Antibody Fv substitutions against a DUF2007 domain-containing protein

The target, a DUF2007 domain-containing protein from Flavobacteriales: MNQDYILVYEGSLVYSNRIANELISKKINPIVKNTSESARLAGFGIVNEQIIRIFVHLDELVLSKKIIKNLEI

The starting antibody Fv: VH: EVKLEESGGGLVQPGGSMKLSCAASGFTLSDITMDWVRQSPEKGLEWVAEIKSKQLNYAIHYAESVKGRFTVSRDDSKSSVYLQMNSLRAEDTGIYYCSGDYFQYWGQGTLVTVSA VL: QVVLTQSPGIMSASPGEKVTITCSASSSVRHVYWFQQKPGTSPKLWIYSTSYLESGVPARFRGSGSGTSYSLTISRMEAEDAATYYCQQLTWNYVTFGGGTKLEIK

Here is the predicted structure of the unmutated complex.
């Protein structure tokens, strides 16, 4: 990952698609990474959930955070 | 509501040391990159130091003018950021602000005066 | 390191005048940020990502530019706009501010 790119969202595929689309509509070019993550079964019952990470360039960070906040996710 | 409050400023002689504190509330500090910025009539706003969020491995960067003399640190459990200033010089005089989340939030500033 | 040069250093404007403050970068940057500061107060983020107004900023303000040339424009000066304005650029490992432009009301 380029040093100048900052994580702005980590979560579900559904929300990540909505976030990425909104960022792109504002001419931001996010980097979207699909990562696998295992969780221990202590009290959760969740295993191998798909985790999506969205990164934006440092210069787009403030705008990106405001966009994500306004999506009320 | 996000609030930042600097403290620890005052008068110090050249060559002396001083530690500034920045108390943060209204957000989870570990999620936030924090910066120190100082201000003087001669130079206006001057960036001093940055300590990145936990996700960015707490990476630390300094302005060339303070490198080797100043140390920035954070204690996320106390919601605080610190600036240890050593070998102080007259040109370090100014109002010191802590600023959060890439300059979206600012404290009120604390005055540091370095004078014989 | 990128140097930001603001122009003018000081200016006055009458109510209703158009004001333009410039910020020149020594090398190309992706965006510039603007801060407003009034005497005795902390700087406030005013314009982010070159052209987006922070919440509460009057619509008479506009940010524009690209590459090495950026500007903050006030379409019609108001007394409350008198302040010092700073431009800024960000990199991963350092941050640069312009020298500031003190804007006074006539």
């Amino acid at each position: 990952m380029n040093q100048d790119y900052i994580l702005v969202y980590e979560g579900s595929l559904v929300y990540s698609n909505r976030i990425a689309n909104e960022l792109i509509s504002k001419k931001i070019n996010p980097i979207v990474k699909n990562t696998s993550e295992s969780a221990r079964l202590a009290g959760f019952g969740i295993v191998n959930e798909q985790i999506i990470r969205i990164f934006v360039h440092l210069d787009e960070l403030v705008l990106s955070k405001k966009i994500i906040k306004n999506l009320e996710i | 509501e996000v609030k930042l409050e600097e403290s620890g400023g005052g008068l110090v002689q050249p060559g002396g040391s001083m530690k500034l504190s920045c108390a943060a509330s209204g957000f989870t500090l570990s999620d936030i990159t924090m910066d120190w910025v100082r201000q003087s009539p001669e130079k206006g706003l001057e960036w001093v130091a940055e300590i990145k969020s936990k996700q960015l491995n707490y990476a630390i960067h300094y302005a060339e003018s303070v490198k080797g003399r100043f140390t920035v640190s954070r204690d996320d459990s106390k919601s605080s950021v610190y600036l240890q200033m050593n070998s102080l010089r007259a040109e370090d005089t100014g109002i010191y602000y802590c600023s959060g989340d890439y300059f979206q939030y600012w404290g009120q500033g604390t005055l540091v005066t370095v004078s014989a | 390191q990128v140097v930001l040069t603001q122009s003018p250093g000081i200016m006055s404007a009458s109510p209703g005048e158009k004001v333009t403050i410039t910020c020149s970068a020594s090398s190309s940057v992706r965006h510039v940020y603007w801060f407003q500061q009034k005497p005795g107060t902390s700087p406030k983020l005013w314009i982010y990502s070159t052209s987006y107004l922070e919440s509460g900023v009057p619509a008479r303000f506009r940010g524009s530019g690209s590459g090495t040339s950026y500007s903050l424009t006030i379409s019609r000066m108001e007394a409350e706009d008198a302040a010092t304005y700073y431009c800024q650029q960000l990199t991963w490992n350092y941050v640069t501010f312009g020298g500031g432009t003190k804007l006074e009301i006539k």

The site combines a helical face (Leu61, Val62, Leu63, Lys65, Lys66), the loop before it (Leu58, Asp59, Glu60) and residues near the N-terminus (Gln3, Asp4, Ile6, Leu7). Binder residues are marked HC or LC for heavy or light chain, and unmarked residues are the target's. Numbering is sequential along each chain. All structures and binding changes here are computed, and none is confirmed by measurement.

For the HC Asp101Arg + LC Leu90Thr variant, predicted affinity declines sharply, and the complex cannot be placed reliably. In the starting design, HC Asp101 in CDR-H3 forms a salt bridge with Lys65, and LC Leu90 in CDR-L3 rests against Leu58. Reversing the charge and shrinking the hydrophobic contact could each be costly.

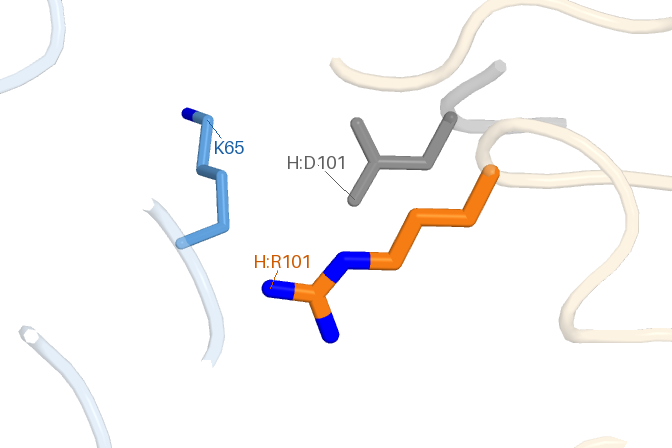
HC Asp101Arg beside Lys65, with the old side chain gray, the new one orange and target residues blue. Throughout, dashed lines are the polar contacts of just the one model drawn; some don't hold up in repeat predictions, and the text doesn't count them.

Checked in silico, LC Glu54Asp + LC Trp92Tyr looks like a wash, so the starting design remains the running best. The shorter acid in CDR-L2 keeps the salt bridge to Lys66. In CDR-L3, tyrosine still meets Gln3 but gives up tryptophan's contact with Asp4.

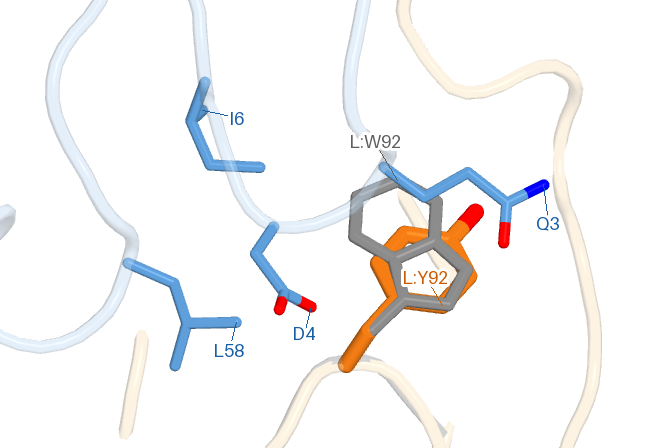
LC Trp92Tyr with Gln3, Asp4, Ile6 and Leu58.

With HC Asp101Lys + HC Gln104Trp, the predicted binding call is greatly weakened, and no dependable pose emerges. A positive charge again replaces the partner of Lys65, while a bulky ring replaces the CDR-H3 glutamine lying against Val62. Charge repulsion is a plausible cause, though crowding may contribute.

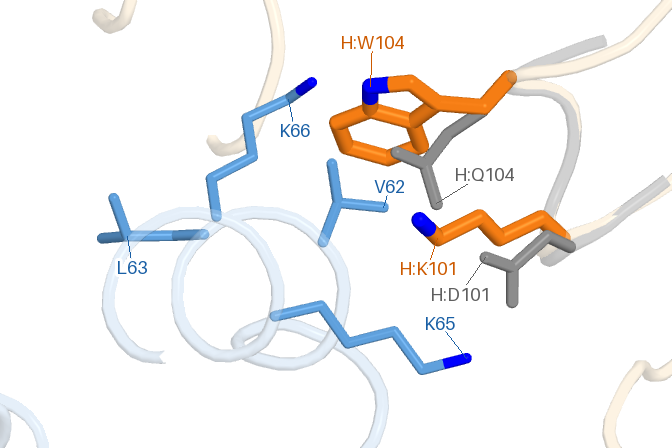
HC Asp101Lys + HC Gln104Trp, laid onto the earlier pose, with Val62, Leu63, Lys65 and Lys66.

HC Gln55Val + LC Leu90Phe is predicted to improve binding and becomes the running best. LC Phe90 reaches both Leu58 and Val62, where leucine met only Leu58. HC Val55 in CDR-H2 loses glutamine's hydrogen bond to the Leu7 backbone and only grazes that residue, and a few contacts elsewhere lapse. The ring's wider hydrophobic coverage may outweigh these losses, but neither substitution is tested alone.

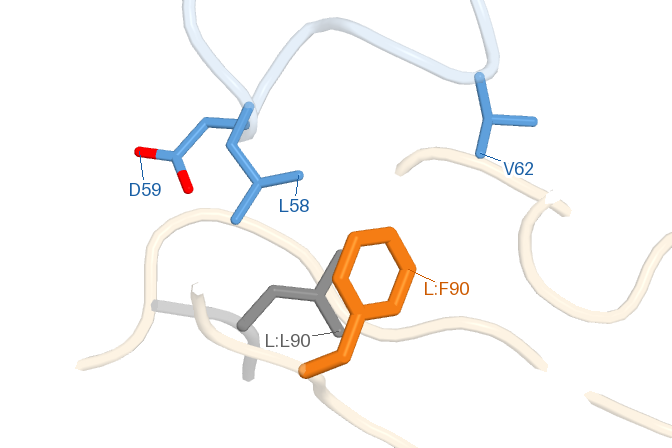
LC Leu90Phe with Leu58, Asp59 and Val62.

From what the model says, HC Asp31Leu + LC Tyr52Arg likely enhances binding, and both are carried forward. In CDR-H1, an aspartate with no steady contact gives way to a leucine lying against Leu7 and Glu10, plausibly a better neighbor for both a hydrophobe and an acid. LC Arg52 in CDR-L2 keeps tyrosine's contact with Leu63. HC Val55 now also reaches Arg53 and Phe55, and HC Tyr102 reaches Ile6.

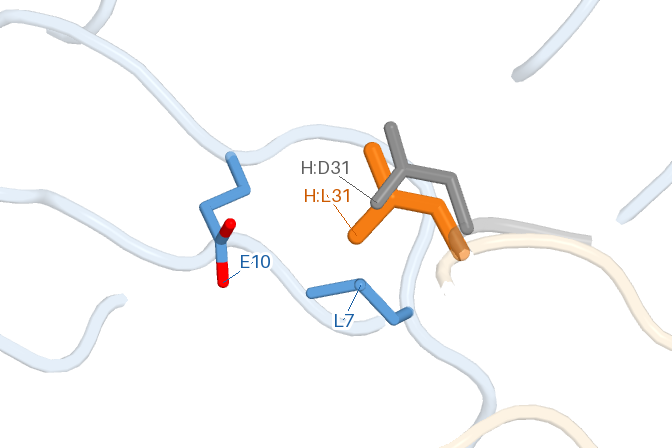
HC Asp31Leu with Leu7 and Glu10, the old binder laid onto the new pose.

Variant HC Leu31Arg + HC Val55Gln + HC Tyr102Leu has far lower predicted affinity than the running best. HC Arg31 leaves Leu7 and Glu10, and HC Gln55 retains only Leu7. In CDR-H3, HC Tyr102 spans Ile6, Leu58 and Leu61, whereas leucine meets Leu61 and Val62. Much of the heavy chain's hold on the strands is gone, which probably explains the drop.

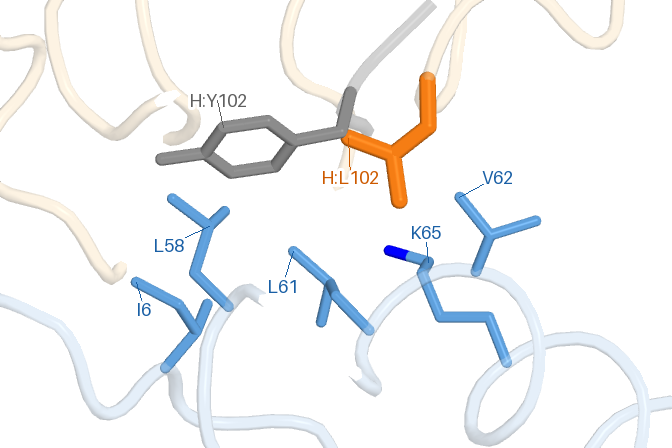
HC Tyr102Leu with Ile6, Leu58, Leu61, Val62 and Lys65.

For the LC Arg52Leu + LC Glu54Trp variant, computed affinity declines. LC Leu52 hardly reaches Leu63, and LC Trp54 lies against Lys66 without the salt bridge. LC Ser55 gains a hydrogen bond to Lys66, but HC Gln104 loses its own, along with its Val62 contact. Nonpolar bulk seems a poor exchange for charge pairing here.

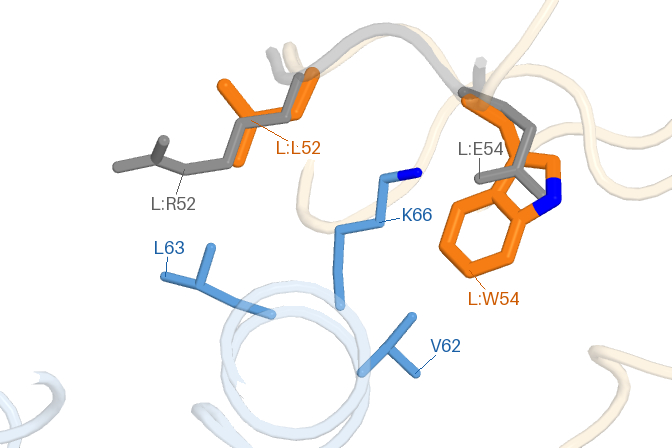
LC Arg52Leu + LC Glu54Trp with Val62, Leu63 and Lys66.

In silico, HC Ile32Lys + LC Phe90Thr looks like a major downgrade. HC Ile32 in CDR-H1 only brushes Lys65, and lysine puts a like charge beside it. LC Thr90 keeps Leu58 but falls short of Val62. Repulsion and reduced burial may both count.

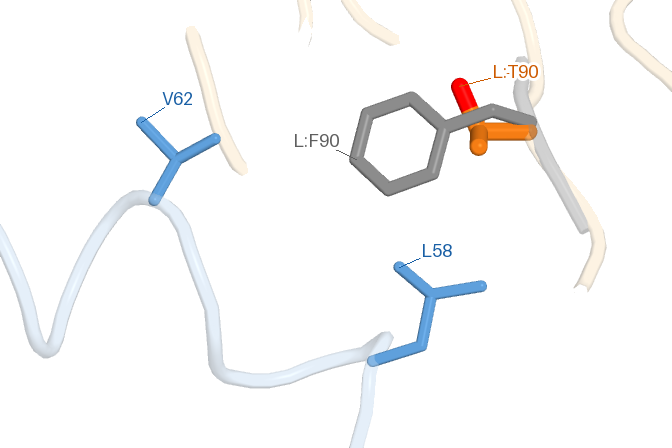
LC Phe90Thr with Leu58 and Val62.

The modelled binding call for LC Phe90Trp + LC Trp92Arg is much weakened. LC Trp90 keeps Leu58 and trades Val62 for Leu61, while LC Arg92 leaves Asp4 and Ile6 to hydrogen-bond with Gln3. Heavy-chain contacts with Leu7, Phe55 and Leu58 also disappear, suggesting that the altered CDR-L3 shifts the wider fit.

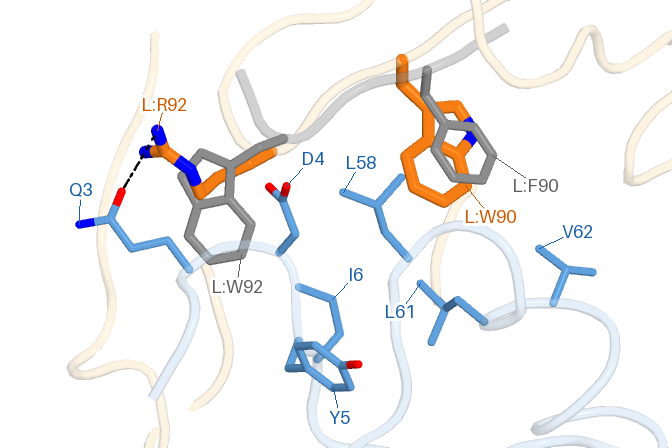
LC Phe90Trp + LC Trp92Arg with Gln3, Asp4, Tyr5, Ile6, Leu58, Leu61 and Val62.

HC Leu31Asp + LC Phe90Leu is predicted to weaken binding severely, leaving the pose uncertain. These reversions remove the leucine against Leu7 and Glu10 and the ring across Leu58 and Val62. That supports the value of at least one, although the contacts do not explain why residues tolerated in the starting design now unsettle the whole complex.

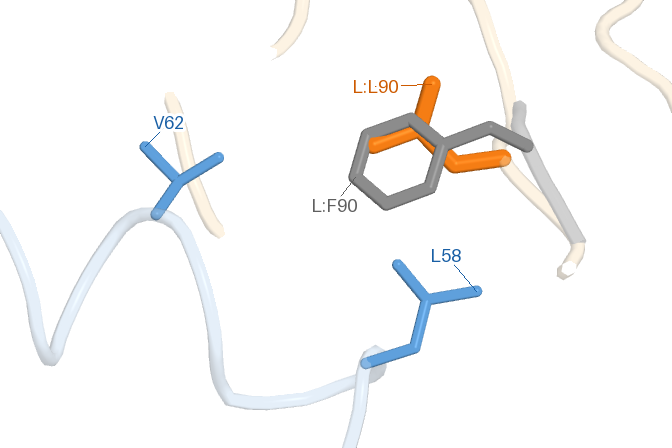
LC Phe90Leu with Leu58 and Val62.

According to the model, LC Tyr48Arg + LC Phe90Met likely diminishes binding by a wide margin, with no trustworthy pose. LC Tyr48 is a framework residue, yet it covers Val62, Leu63 and Lys66. Arginine would bring positive charge near Lys66, and both substitutions remove an aromatic ring from Val62.

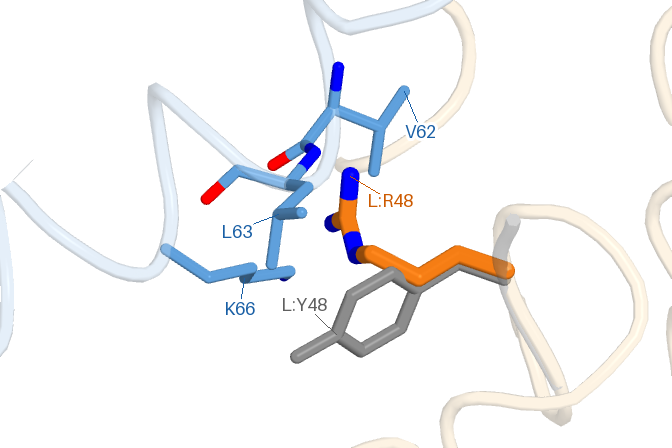
LC Tyr48Arg, laid onto the earlier pose, with Val62, Leu63 and Lys66.

Variant LC His31Arg + LC Glu54Asp + LC Trp92Ser has higher predicted affinity and becomes the running best. In CDR-L1, arginine keeps histidine's contact and backbone hydrogen bond with Asp59 and adds a salt bridge to Glu60. LC Asp54 still pairs with Lys66. LC Ser92 gives up Ile6 but touches Gln3 and hydrogen-bonds to Asp4. The new polar contacts appear to suit these acidic loops, though their shares cannot be separated.

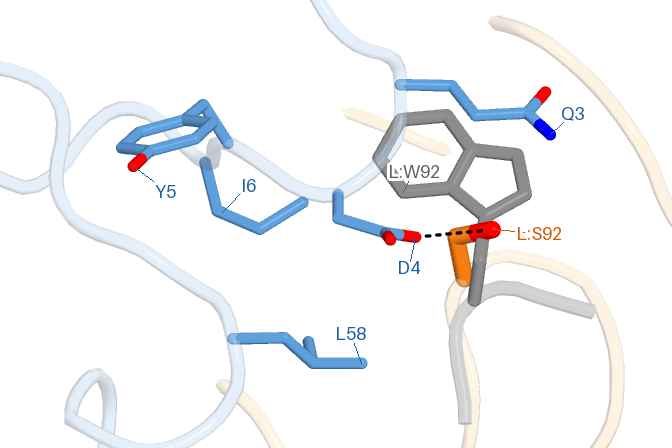
LC Trp92Ser with Gln3, Asp4, Tyr5, Ile6 and Leu58.

For the HC Leu31Ile + LC Arg31Thr variant, predicted affinity declines. HC Ile31 keeps Leu7 but loses Glu10. LC Thr31 only skims Asp59, forfeiting the backbone hydrogen bond and the Glu60 salt bridge, probably the larger cost. HC Gln104 also loses its hydrogen bond to Lys66.

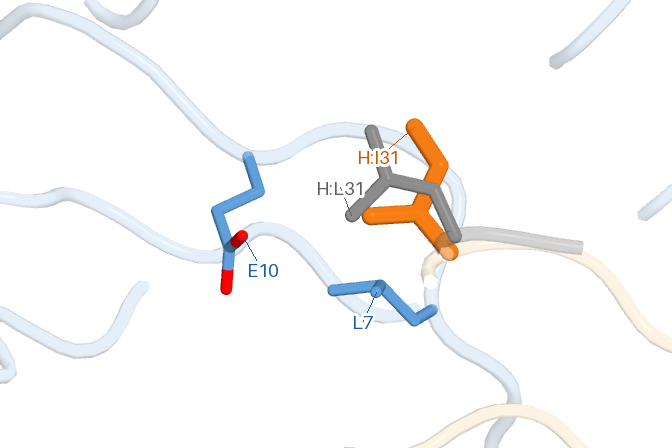
HC Leu31Ile with Leu7 and Glu10.

Checked in silico, LC Phe90Leu + LC Ser92Tyr looks like a downgrade. In this running best LC Phe90 contacts only Leu58, as does leucine, so the contacts say little about that substitution. LC Tyr92 keeps Gln3 and gains Ile6 but drops the hydrogen bond to Asp4, which may matter more.

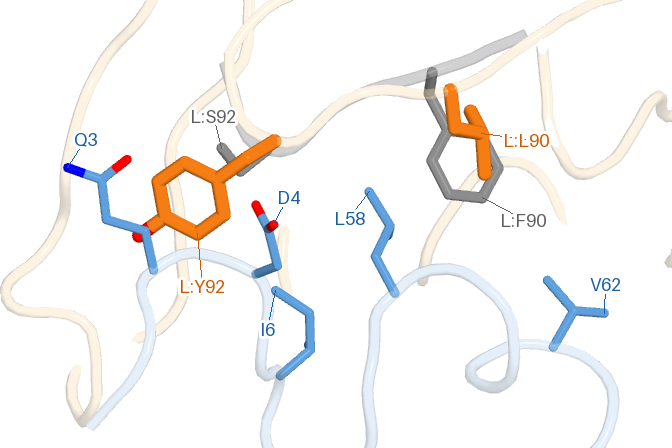
LC Phe90Leu + LC Ser92Tyr with Gln3, Asp4, Ile6, Leu58 and Val62.

With HC Leu31Glu + LC Tyr33Val + LC Arg52Lys, the computed call is far weaker binding, and the model cannot settle on a pose. The substitutions would put an acid near Glu10, remove a CDR-L1 ring from Val62 and shorten the side chain against Leu63. Any of them could contribute.

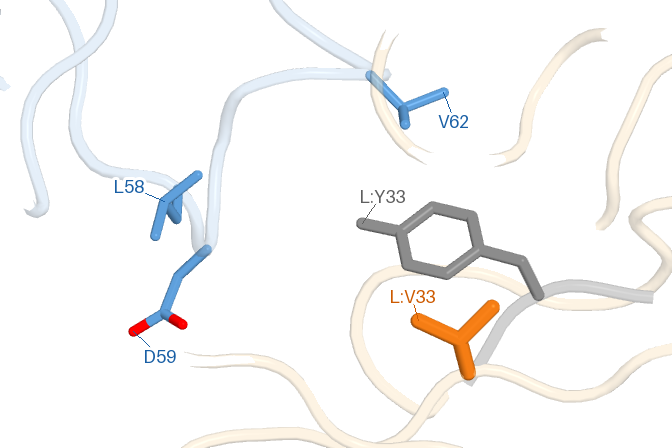
LC Tyr33Val with Leu58, Asp59 and Val62.

HC Val55Arg + LC Arg31Lys is expected to weaken binding greatly. HC Arg55 keeps valine's contacts and adds Met1, but sets a positive charge beside Arg53, and HC Leu31 loses Glu10. LC Lys31 touches Asp59 without arginine's hydrogen bond or its salt bridge to Glu60, suggesting that charge alone is not enough there.

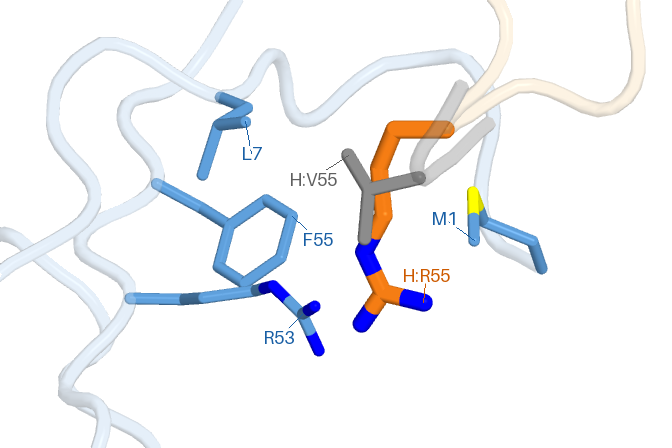
HC Val55Arg with Met1, Leu7, Arg53 and Phe55.

From what the model says, HC Val55Pro + HC Tyr102Asn + HC Tyr105Met likely diminishes binding substantially. HC Pro55 loses Phe55. HC Asn102 keeps Leu61 and hydrogen-bonds to Lys65 but abandons Ile6 and Leu58, while HC Met105 in CDR-H3 loses tyrosine's faint contact with Lys69. The new hydrogen bond apparently cannot repay the lost hydrophobic surface.

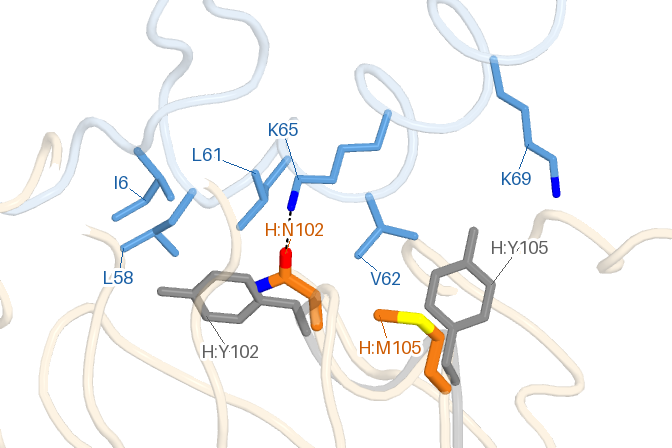
HC Val55Pro's companion substitutions, HC Tyr102Asn + HC Tyr105Met, with Ile6, Leu58, Leu61, Val62, Lys65 and Lys69.

The best candidate overall carries HC Asp31Leu + HC Gln55Val + LC His31Arg + LC Tyr52Arg + LC Glu54Asp + LC Leu90Phe + LC Trp92Ser. It is predicted to bind far better than the starting design, with moderate confidence in the modelled interface.

Its sequence: VH: EVKLEESGGGLVQPGGSMKLSCAASGFTLSLITMDWVRQSPEKGLEWVAEIKSKVLNYAIHYAESVKGRFTVSRDDSKSSVYLQMNSLRAEDTGIYYCSGDYFQYWGQGTLVTVSA VL: QVVLTQSPGIMSASPGEKVTITCSASSSVRRVYWFQQKPGTSPKLWIYSTSRLDSGVPARFRGSGSGTSYSLTISRMEAEDAATYYCQQFTSNYVTFGGGTKLEIK

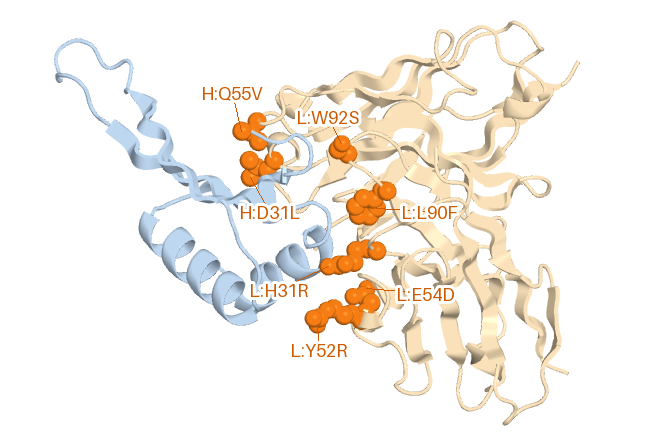
The whole final complex, target pale blue and binder pale orange, with side chains that differ from the start as orange spheres.

The predictions favor a hydrophobic center bordered by matched charges, although every candidate combines substitutions, so individual preferences remain inferences. Aromatics suit the center: HC Tyr102 across Ile6, Leu58 and Leu61, LC Phe90 on Leu58, and LC Tyr33 and LC Tyr48 on Val62. The strand surface around Leu7 and Phe55 favors aliphatic side chains, namely HC Leu31 and HC Val55. At the border, the predictions favor acids at HC 101 and LC 54 for Lys65 and Lys66, arginine at LC 31 for Asp59 and Glu60, and a small hydrogen-bonding residue at LC 92 for Asp4. They argue against positive charges near Lys65, Lys66 or Arg53, against any charge at HC 31, and against shrinking the central rings or enlarging LC Phe90 to tryptophan.